Engineer: The target is an HPt domain-containing protein from a Clostridiales bacterium, possibly one domain of it: MTIEQCYAQMGGSFAEVSARLPSTRLIEKFVRKFPEDPSYGQLKQALAENCLADAFRAAHTLKGVAANLSFASLRRSASDLTELLRHAEGIPAQAQALFAQVTRDYEATLAAISQLD
The starting binder is a minibinder of 72 residues: SLYDFLKRRYGNSKDPKLRRGLEVFEVRLQLLQRAAARGDKKAMAELEDLMEDFLDRGDKVVKEERRRAAAQ

This is the structural model for those sequences.
């Protein structure tokens, strides 16, 4: 699977990342580091522990990492959860549905990366 | 720009060496990116090496910062 096909499978924008990074070799190097980012695991743990501030921080960081790499689907689902948590006084019940979407996009992203040549 | 890509990824780090690296290399990254866009293969190779150095060192720093923040 090429890097362009990888972006298509995960729902990312290859056009956007190519405008910022000048070679596919460089794009692949940054993309292969994404599975090492702890933000998803931190988000999952914070939600399980009912820690709103930690959940917001982790969601916001995950959105930022996804935006940096132009992982458009994951950026959107992480952003939706970030906005739900931003002004909350506790973790709303709707966080479960939004986190489920984050999980689906995150798993699709990892699956696509694992198939890179 | 490539500097903006690195600044978005590493610019919130509190590590003084990483922050200084971003400041020191801003102009050089811009010059290398322009030369690479014109087809200068030597500039592209230098750009890739510099970006890989930022990736290898910067991700270690940011990962450690996130680990310490989570432990508090």
């Amino acid at each position: 699977m090429t890097i362009e096909q990888c972006y298509a499978q995960m729902g990312g924008s290859f056009a956007e990342v190519s405008a910022r990074l000048p070679s596919t070799r460089l794009i692949e190097k940054f993309v292969r580091k994404f599975p090492e980012d702890p933000s998803y695991g931190q988000l999952k743990q914070a939600l399980a522990e009912n820690c709103l501030a930690d959940a917001f921080r982790a969601a916001h960081t995950l959105k930022g990492v996804a935006a940096n790499l132009s992982f458009a689907s994951l950026r959107r689902s992480a952003s939706d959860l970030t906005e739900l948590l931003r002004h909350a006084e506790g973790i709303p019940a709707q966080a479960q549905a939004l986190f489920a979407q984050v999980t689906r996009d995150y798993e699709a992203t990892l699956a696509a990366i694992s198939q890179l040549d | 720009s490539l500097y903006d890509f690195l600044k978005r990824r590493y610019g919130n780090s509190k590590d003084p060496k990483l922050r200084r690296g971003l400041e020191v290399f801003e102009v050089r990254l811009q010059l290398l990116q322009r030369a690479a866009a014109r087809g200068d293969k030597k500039a592209m190779a230098e750009l890739e090496d510099l970006m890989e150095d930022f990736l290898d060192r910067g991700d270690k720093v940011v990962k450690e910062e996130r680990r310490r923040a989570a432990a508090q």
Where do the two meet?

Analyst: Binder helices 1 and 3 do most of the work. They cover a greasy patch on the target (L21, P22, L26, F30) bordered by basic residues R25, K29 and K33, with N68 at one edge and D37 at another. Each structure and each effect on binding described here is the output of a prediction model; no laboratory has measured any of it. A round's substitutions become part of the baseline only if the prediction favors them.

Engineer: The first round pairs E48S with L55Y, both on helix 3. What happens?

Analyst: The modelled interface deteriorates badly, and the baseline stands. In the baseline, binder E48 hydrogen-bonds to the target's S23 and pairs with its R25, while L55 lies against K29, F30 and K33. With S48 and Y55 the model finds no dependable placement for either residue. Serine has no charge to offer R25, which may be part of the loss, but the two changes aren't separated.

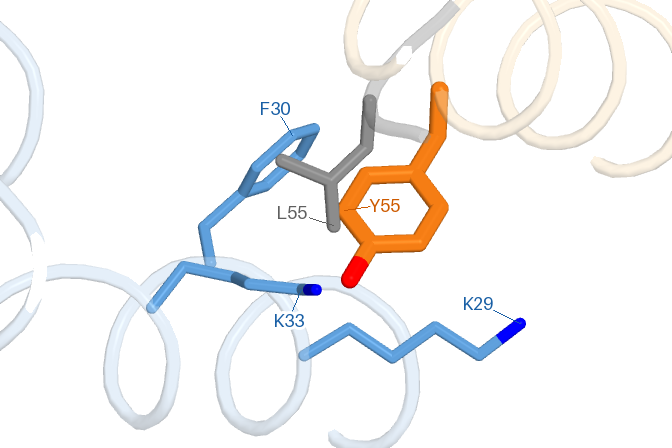
Close-up of L55Y, old side chain gray and new one orange, with target residues K29, F30 and K33 in blue. Dashes in these pictures mark polar contacts in a single prediction; only those that persist from model to model count as bonds in the text.

Engineer: Next, F5M on helix 1 together with D59T on helix 3?

Analyst: Predicted affinity falls steeply, so neither is kept. Binder F5 sits against the target's L21, F30 and N68, and its backbone hydrogen-bonds to N68. D59 only grazes K33. Neither replacement is placed reliably. Methionine lacks an aromatic ring to set against F30, a plausible but unproven reason.

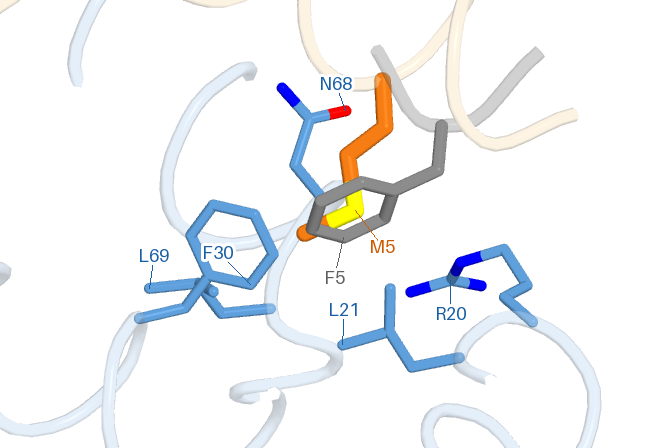
Close-up of F5M with target residues R20, L21, F30, N68 and L69.

Engineer: Suppose position 5 stays aromatic: F5Y, alongside Y10L on the same helix?

Analyst: That is also predicted to impair binding severely, and the baseline is unchanged. F5 has the contacts just described, and Y10 has only a marginal one with the target's F30. Both new residues lack a trustworthy position. Tyrosine keeps the ring but adds a polar hydroxyl, which may suit this largely greasy spot poorly.

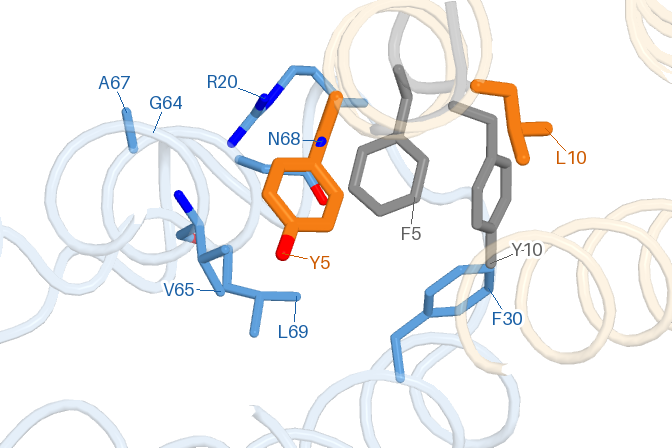
Close-up of F5Y and Y10L, laid onto the earlier design's pose, with target residues R20, F30, G64, V65, A67, N68 and L69.

Engineer: What about L2Y near the start of helix 1, with R28K on helix 2?

Analyst: This pair is predicted to improve binding, and both substitutions enter the baseline. L2 rests on the target's L21 and P22. Y2 keeps L21, gives up P22, and gains F30 and N68, with its side chain hydrogen-bonding to the backbone of N68. The binder also shifts: F5 leaves L21 and N68 for K33 and V65, and L6 reaches F30. Tyrosine's mix of ring and hydroxyl probably helps at this edge. Position 28 has no lasting target contact before or after, so the contacts say nothing about R28K.

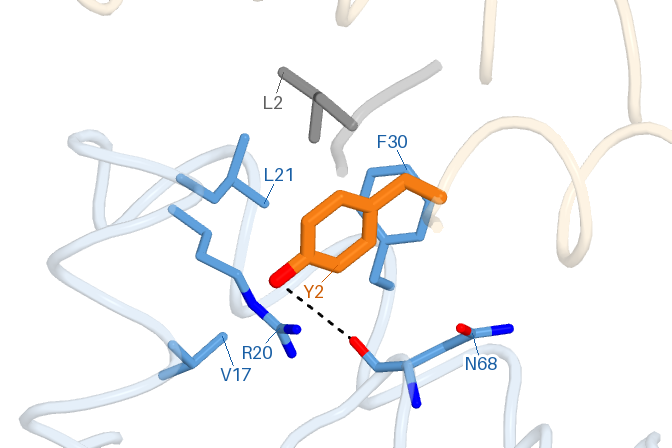
Close-up of L2Y, the old binder laid onto the new pose, with target residues V17, R20, L21, F30 and N68.

Engineer: On that new baseline, A37K on helix 2 and D59E on helix 3?

Analyst: The modelled interface gets much worse, so both are dropped. In the shifted baseline, D59 forms a salt bridge with the target's K33. E59 touches F30 and K33 but loses that bridge, and Y2 loses F30 and its hydrogen bond to N68. Glutamate keeps the negative charge, so charge alone can't account for the drop. Position 37 touches nothing steadily in either design, and the contacts don't show which substitution sets off the shift.

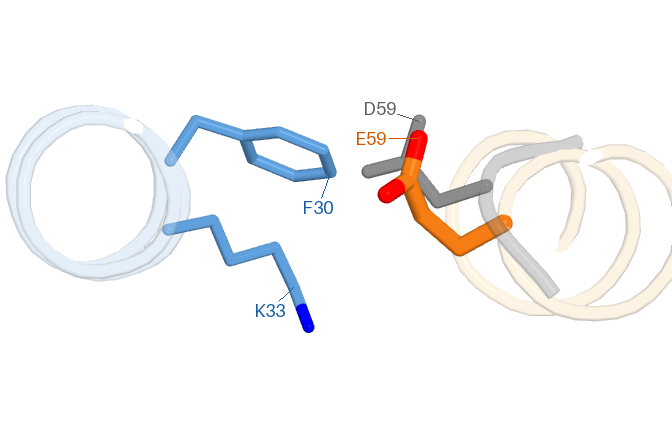
Close-up of D59E, the old binder laid onto the new pose, with target residues F30 and K33.

Engineer: Then Q33H on helix 2 with M51S on helix 3?

Analyst: Predicted affinity falls, though less drastically than in the earlier failures, and the baseline holds. Binder Q33 touches the target's P22 and hydrogen-bonds through its side chain to the backbone of R20; H33 keeps only P22. Position 51 stays on L26, but serine is smaller and more polar than methionine, so it likely fills less of that greasy contact. Y2 also loses its hydrogen bond to N68 as the pose moves.

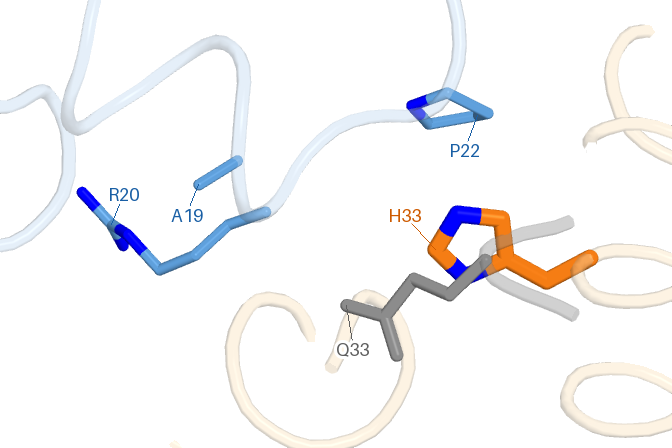
Close-up of Q33H with target residues A19, R20 and P22.

Engineer: Y2M on helix 1 and E52Q on helix 3?

Analyst: The prediction is a large loss, and neither is adopted. Y2 holds the target's L21, F30 and N68, whereas M2 moves to P22 and L26. E52 forms a salt bridge with R25 and lies along K29, whereas Q52 keeps just a hydrogen bond to K29. Glutamine's missing charge is a likely contributor, but methionine arrives with it, so the blame can't be divided.

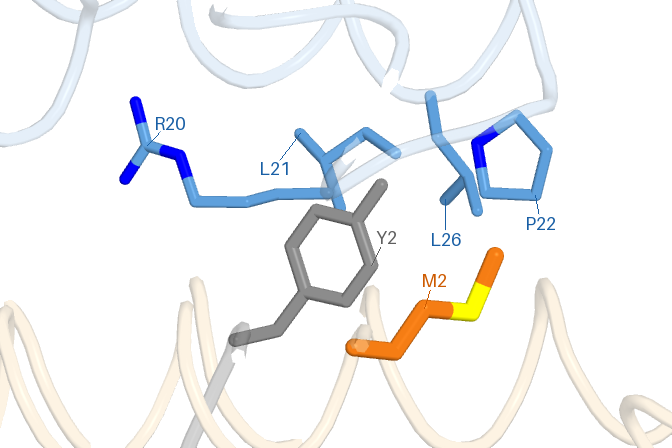
Close-up of Y2M, the old binder laid onto the new pose, with target residues R20, L21, P22 and L26.

Engineer: Position 2 again, as Y2L, and D59E again, this time without A37K?

Analyst: Here the modelled interface improves strongly, and both become part of the baseline. L2 gives up tyrosine's bond to N68 but stays on the target's L21 and F30, while F5 regains N68. E59 now keeps the salt bridge with K33 and adds contact along it, despite sitting near the like-charged E36. Leucine may simply suit the greasy L21 and F30 without needing a polar partner. D59E fell alongside A37K, so its effect seems to depend on its surroundings.

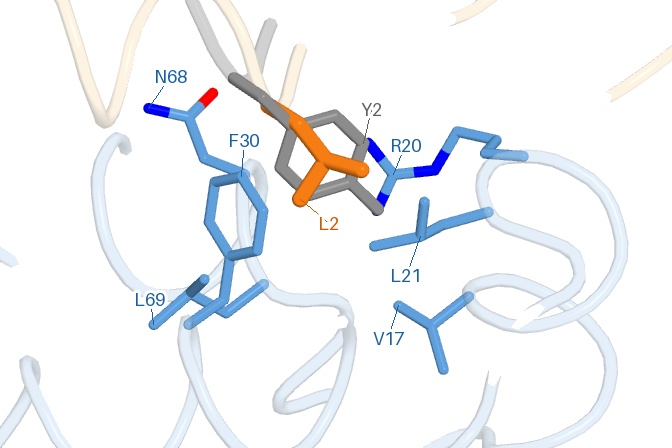
Close-up of Y2L with target residues V17, R20, L21, F30, N68 and L69.

Engineer: With that as the baseline, D49W and M51Y, both on helix 3?

Analyst: Together they are predicted to impair binding severely, and the baseline stays. D49 pairs with the target's R25; W49 has no charge and finds no steady contact. M51 sits on L26, while Y51 turns to L21 and F30. Helix 2 suffers too, as binder F25, L29 and L32 lose their contacts with F30, L21 and P22. A large ring at 51 may crowd that helix.

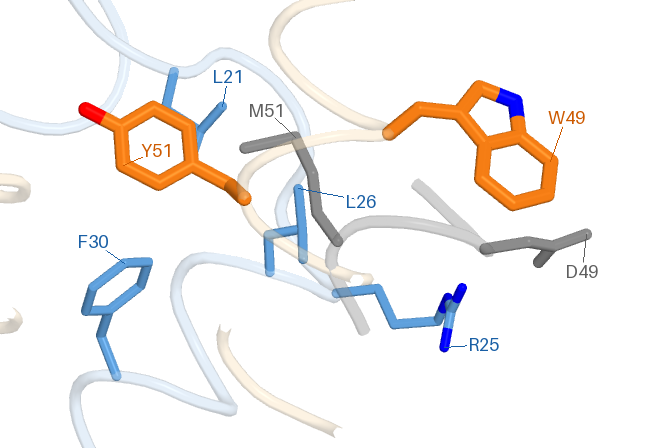
Close-up of M51Y and D49W with target residues L21, R25, L26 and F30.

Engineer: Two more acids on that helix: E48Y with E52F?

Analyst: Predicted affinity drops sharply, so both acids stay. E48 bonds to the target's S23 and pairs with R25; E52 pairs with R25 and K29. Neither aromatic replacement gets a dependable placement. Two negative charges facing a basic stretch are gone, which is the likeliest reason.

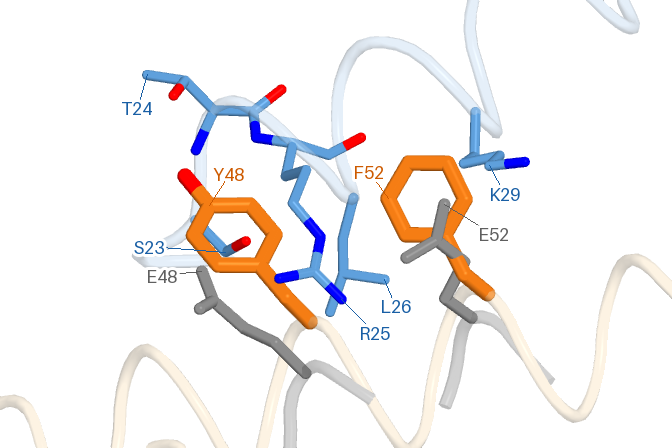
Close-up of E48Y and E52F, laid onto the earlier design's pose, with target residues S23, T24, R25, L26 and K29.

Engineer: A gentler change, D49E, along with M51F?

Analyst: Gentle or not, the modelled interface deteriorates greatly, and the baseline is kept. D49's salt bridge with the target's R25 and M51's contact with L26 both give way to uncertain placements. D49E preserves the charge, so lost charge is not the explanation; the bulkier, stiffer phenylalanine is one candidate.

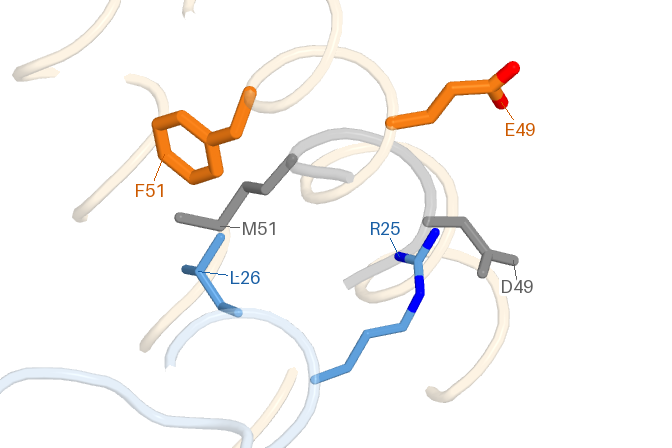
Close-up of M51F and D49E with target residues R25 and L26.

Engineer: And reversing charges on helix 3, E52R with R66E?

Analyst: Binding is predicted to suffer heavily, and neither reversal is kept. E52 bridges the target's R25 and K29, while R66 merely brushes E36. Neither new residue is placed with confidence. An arginine at 52 would put positive charge near two positive residues, so repulsion is a reasonable inference.

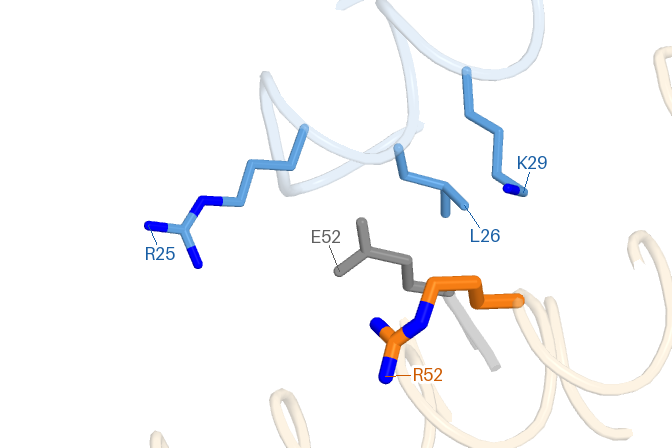
Close-up of E52R with target residues R25, L26 and K29.

Engineer: E52Y and E59W, again both on helix 3?

Analyst: This is another steep predicted loss, with no change to the baseline. E52 holds the target's R25 and K29, and E59 holds K33. Once both are aromatic, the model can't settle either one. Neither ring can replace a salt bridge to a basic residue, which probably matters here.

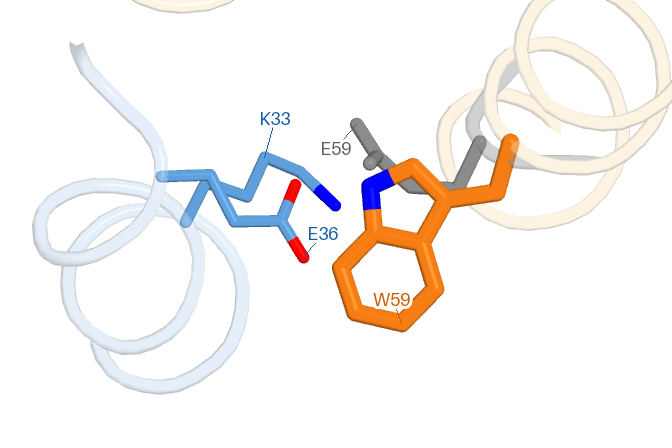
Close-up of E59W, laid onto the earlier design's pose, with target residues K33 and E36.

Engineer: Now small changes among greasy residues on helix 1: L2V and L6M?

Analyst: Small as they look, predicted affinity falls a long way, and both leucines remain. L2 lies on the target's L21 and F30, and L6 on F30. Neither V2 nor M6 is placed reliably. Valine is shorter and may not fill the same space, but the round can't tell the two substitutions apart.

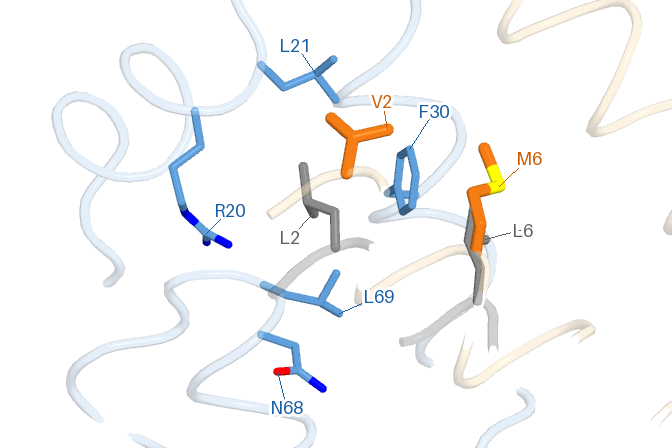
Close-up of L2V and L6M, laid onto the earlier design's pose, with target residues R20, L21, F30, N68 and L69.

Engineer: R9H on helix 1 with Q33E on helix 2?

Analyst: The pair is predicted to weaken binding considerably, so the baseline is untouched. R9 pairs with the target's E36 and hydrogen-bonds through its side chain to the backbone of K33. H9 still touches both residues but makes neither bond. Q33 also loses its hydrogen bond to the backbone of R20, and E33 has only faint contacts. Histidine is shorter and often uncharged, a likely handicap beside E36.

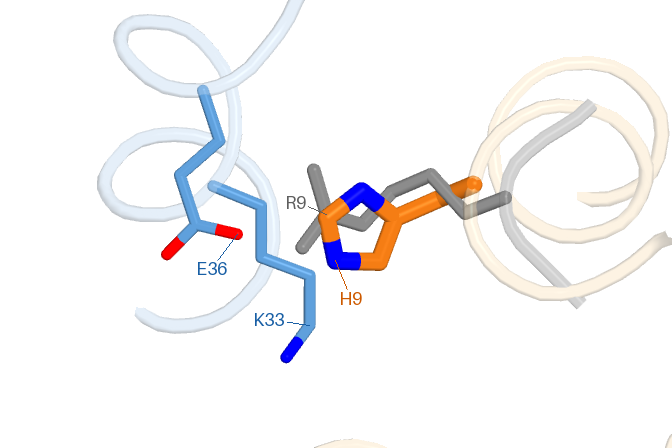
Close-up of R9H with target residues K33 and E36.

Engineer: L6W on helix 1 and L29M on helix 2?

Analyst: The modelled interface worsens markedly, and neither is carried forward. L6 touches the target's F30 and L29 touches L21; both replacements are left without a firm position. Tryptophan is much larger than leucine and may not fit, though L29M could contribute as well.

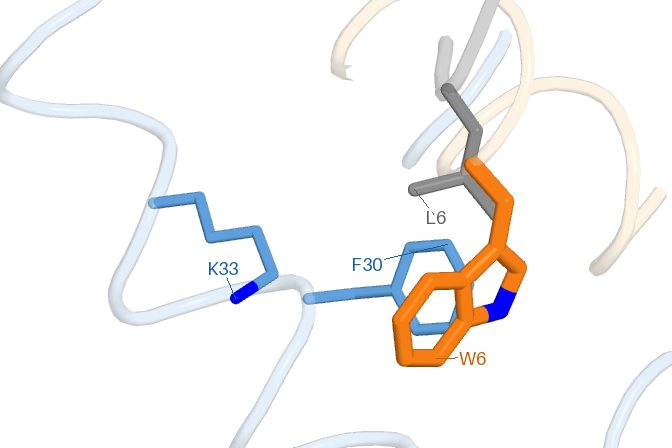
Close-up of L6W, laid onto the earlier design's pose, with target residues F30 and K33.

Engineer: And F5W on helix 1 with F25Y on helix 2?

Analyst: Predicted affinity falls far below the baseline, which stays as it is. F5 touches the target's F30, K33, V65, N68 and L69. W5 keeps F30 and N68, adds R20, L21 and a side-chain hydrogen bond to the backbone of N68, but loses K33, V65 and L69. Y25 loses F25's contact with F30, and L2 and L6 leave F30 too. Tryptophan's extra bulk may be what displaces the binder.

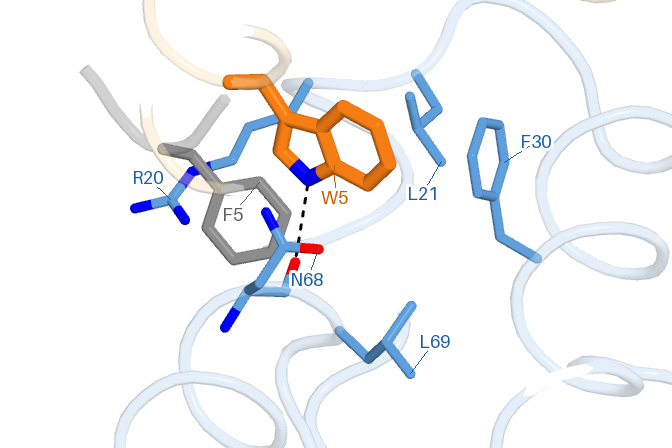
Close-up of F5W, the old binder laid onto the new pose, with target residues R20, L21, F30, N68 and L69.

Engineer: So which design finishes as the best?

Analyst: The one from the round with Y2L and D59E, predicted to bind far better than the start: SLYDFLKRRYGNSKDPKLRRGLEVFEVKLQLLQRAAARGDKKAMAELEDLMEDFLDRGEKVVKEERRRAAAQ
Since position 2 is back to leucine, it differs from the starting design only by R28K and D59E. Neither is tested alone, so the gain can't be assigned to one of them.

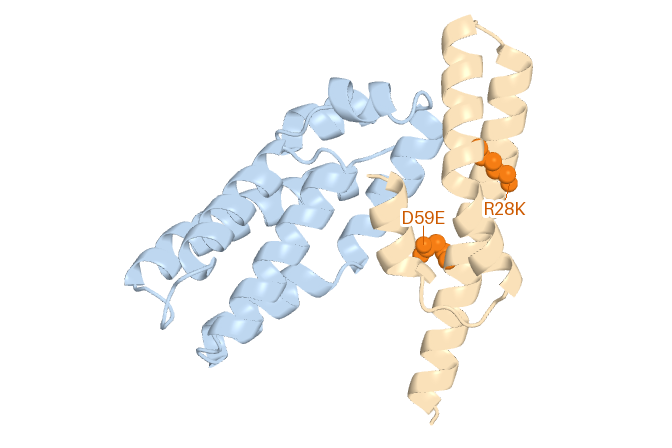
The whole final complex, target pale blue and binder pale orange, with the side chains that differ from the start as orange spheres.

Engineer: What does this target want from a binder?

Analyst: The predictions favor a greasy helix 1 against the target's L21 and F30. Position 5 looks strictest: methionine, tyrosine and tryptophan all fall there, each with a partner substitution. Position 2 accepts leucine or tyrosine, while methionine and valine appear only in losing pairs. Leucine is the safe choice at 6.

On helix 3, the predictions favor acids at 48, 49 and 52 facing R25 and K29, and an acid at 59 facing K33. Every round that removes or reverses one of these charges loses, though never in isolation. Between them, M51 suits L26 better than serine, tyrosine or phenylalanine appears to, and L55 is best left greasy.

R9, which pairs with E36, and Q33, which bonds to the backbone of R20, also look worth keeping. Avoid neutral or positive side chains opposite the basic stretch, and oversized rings at 5, 6 and 51. Because substitutions come in pairs, treat each position's lesson as a strong hint and test it singly.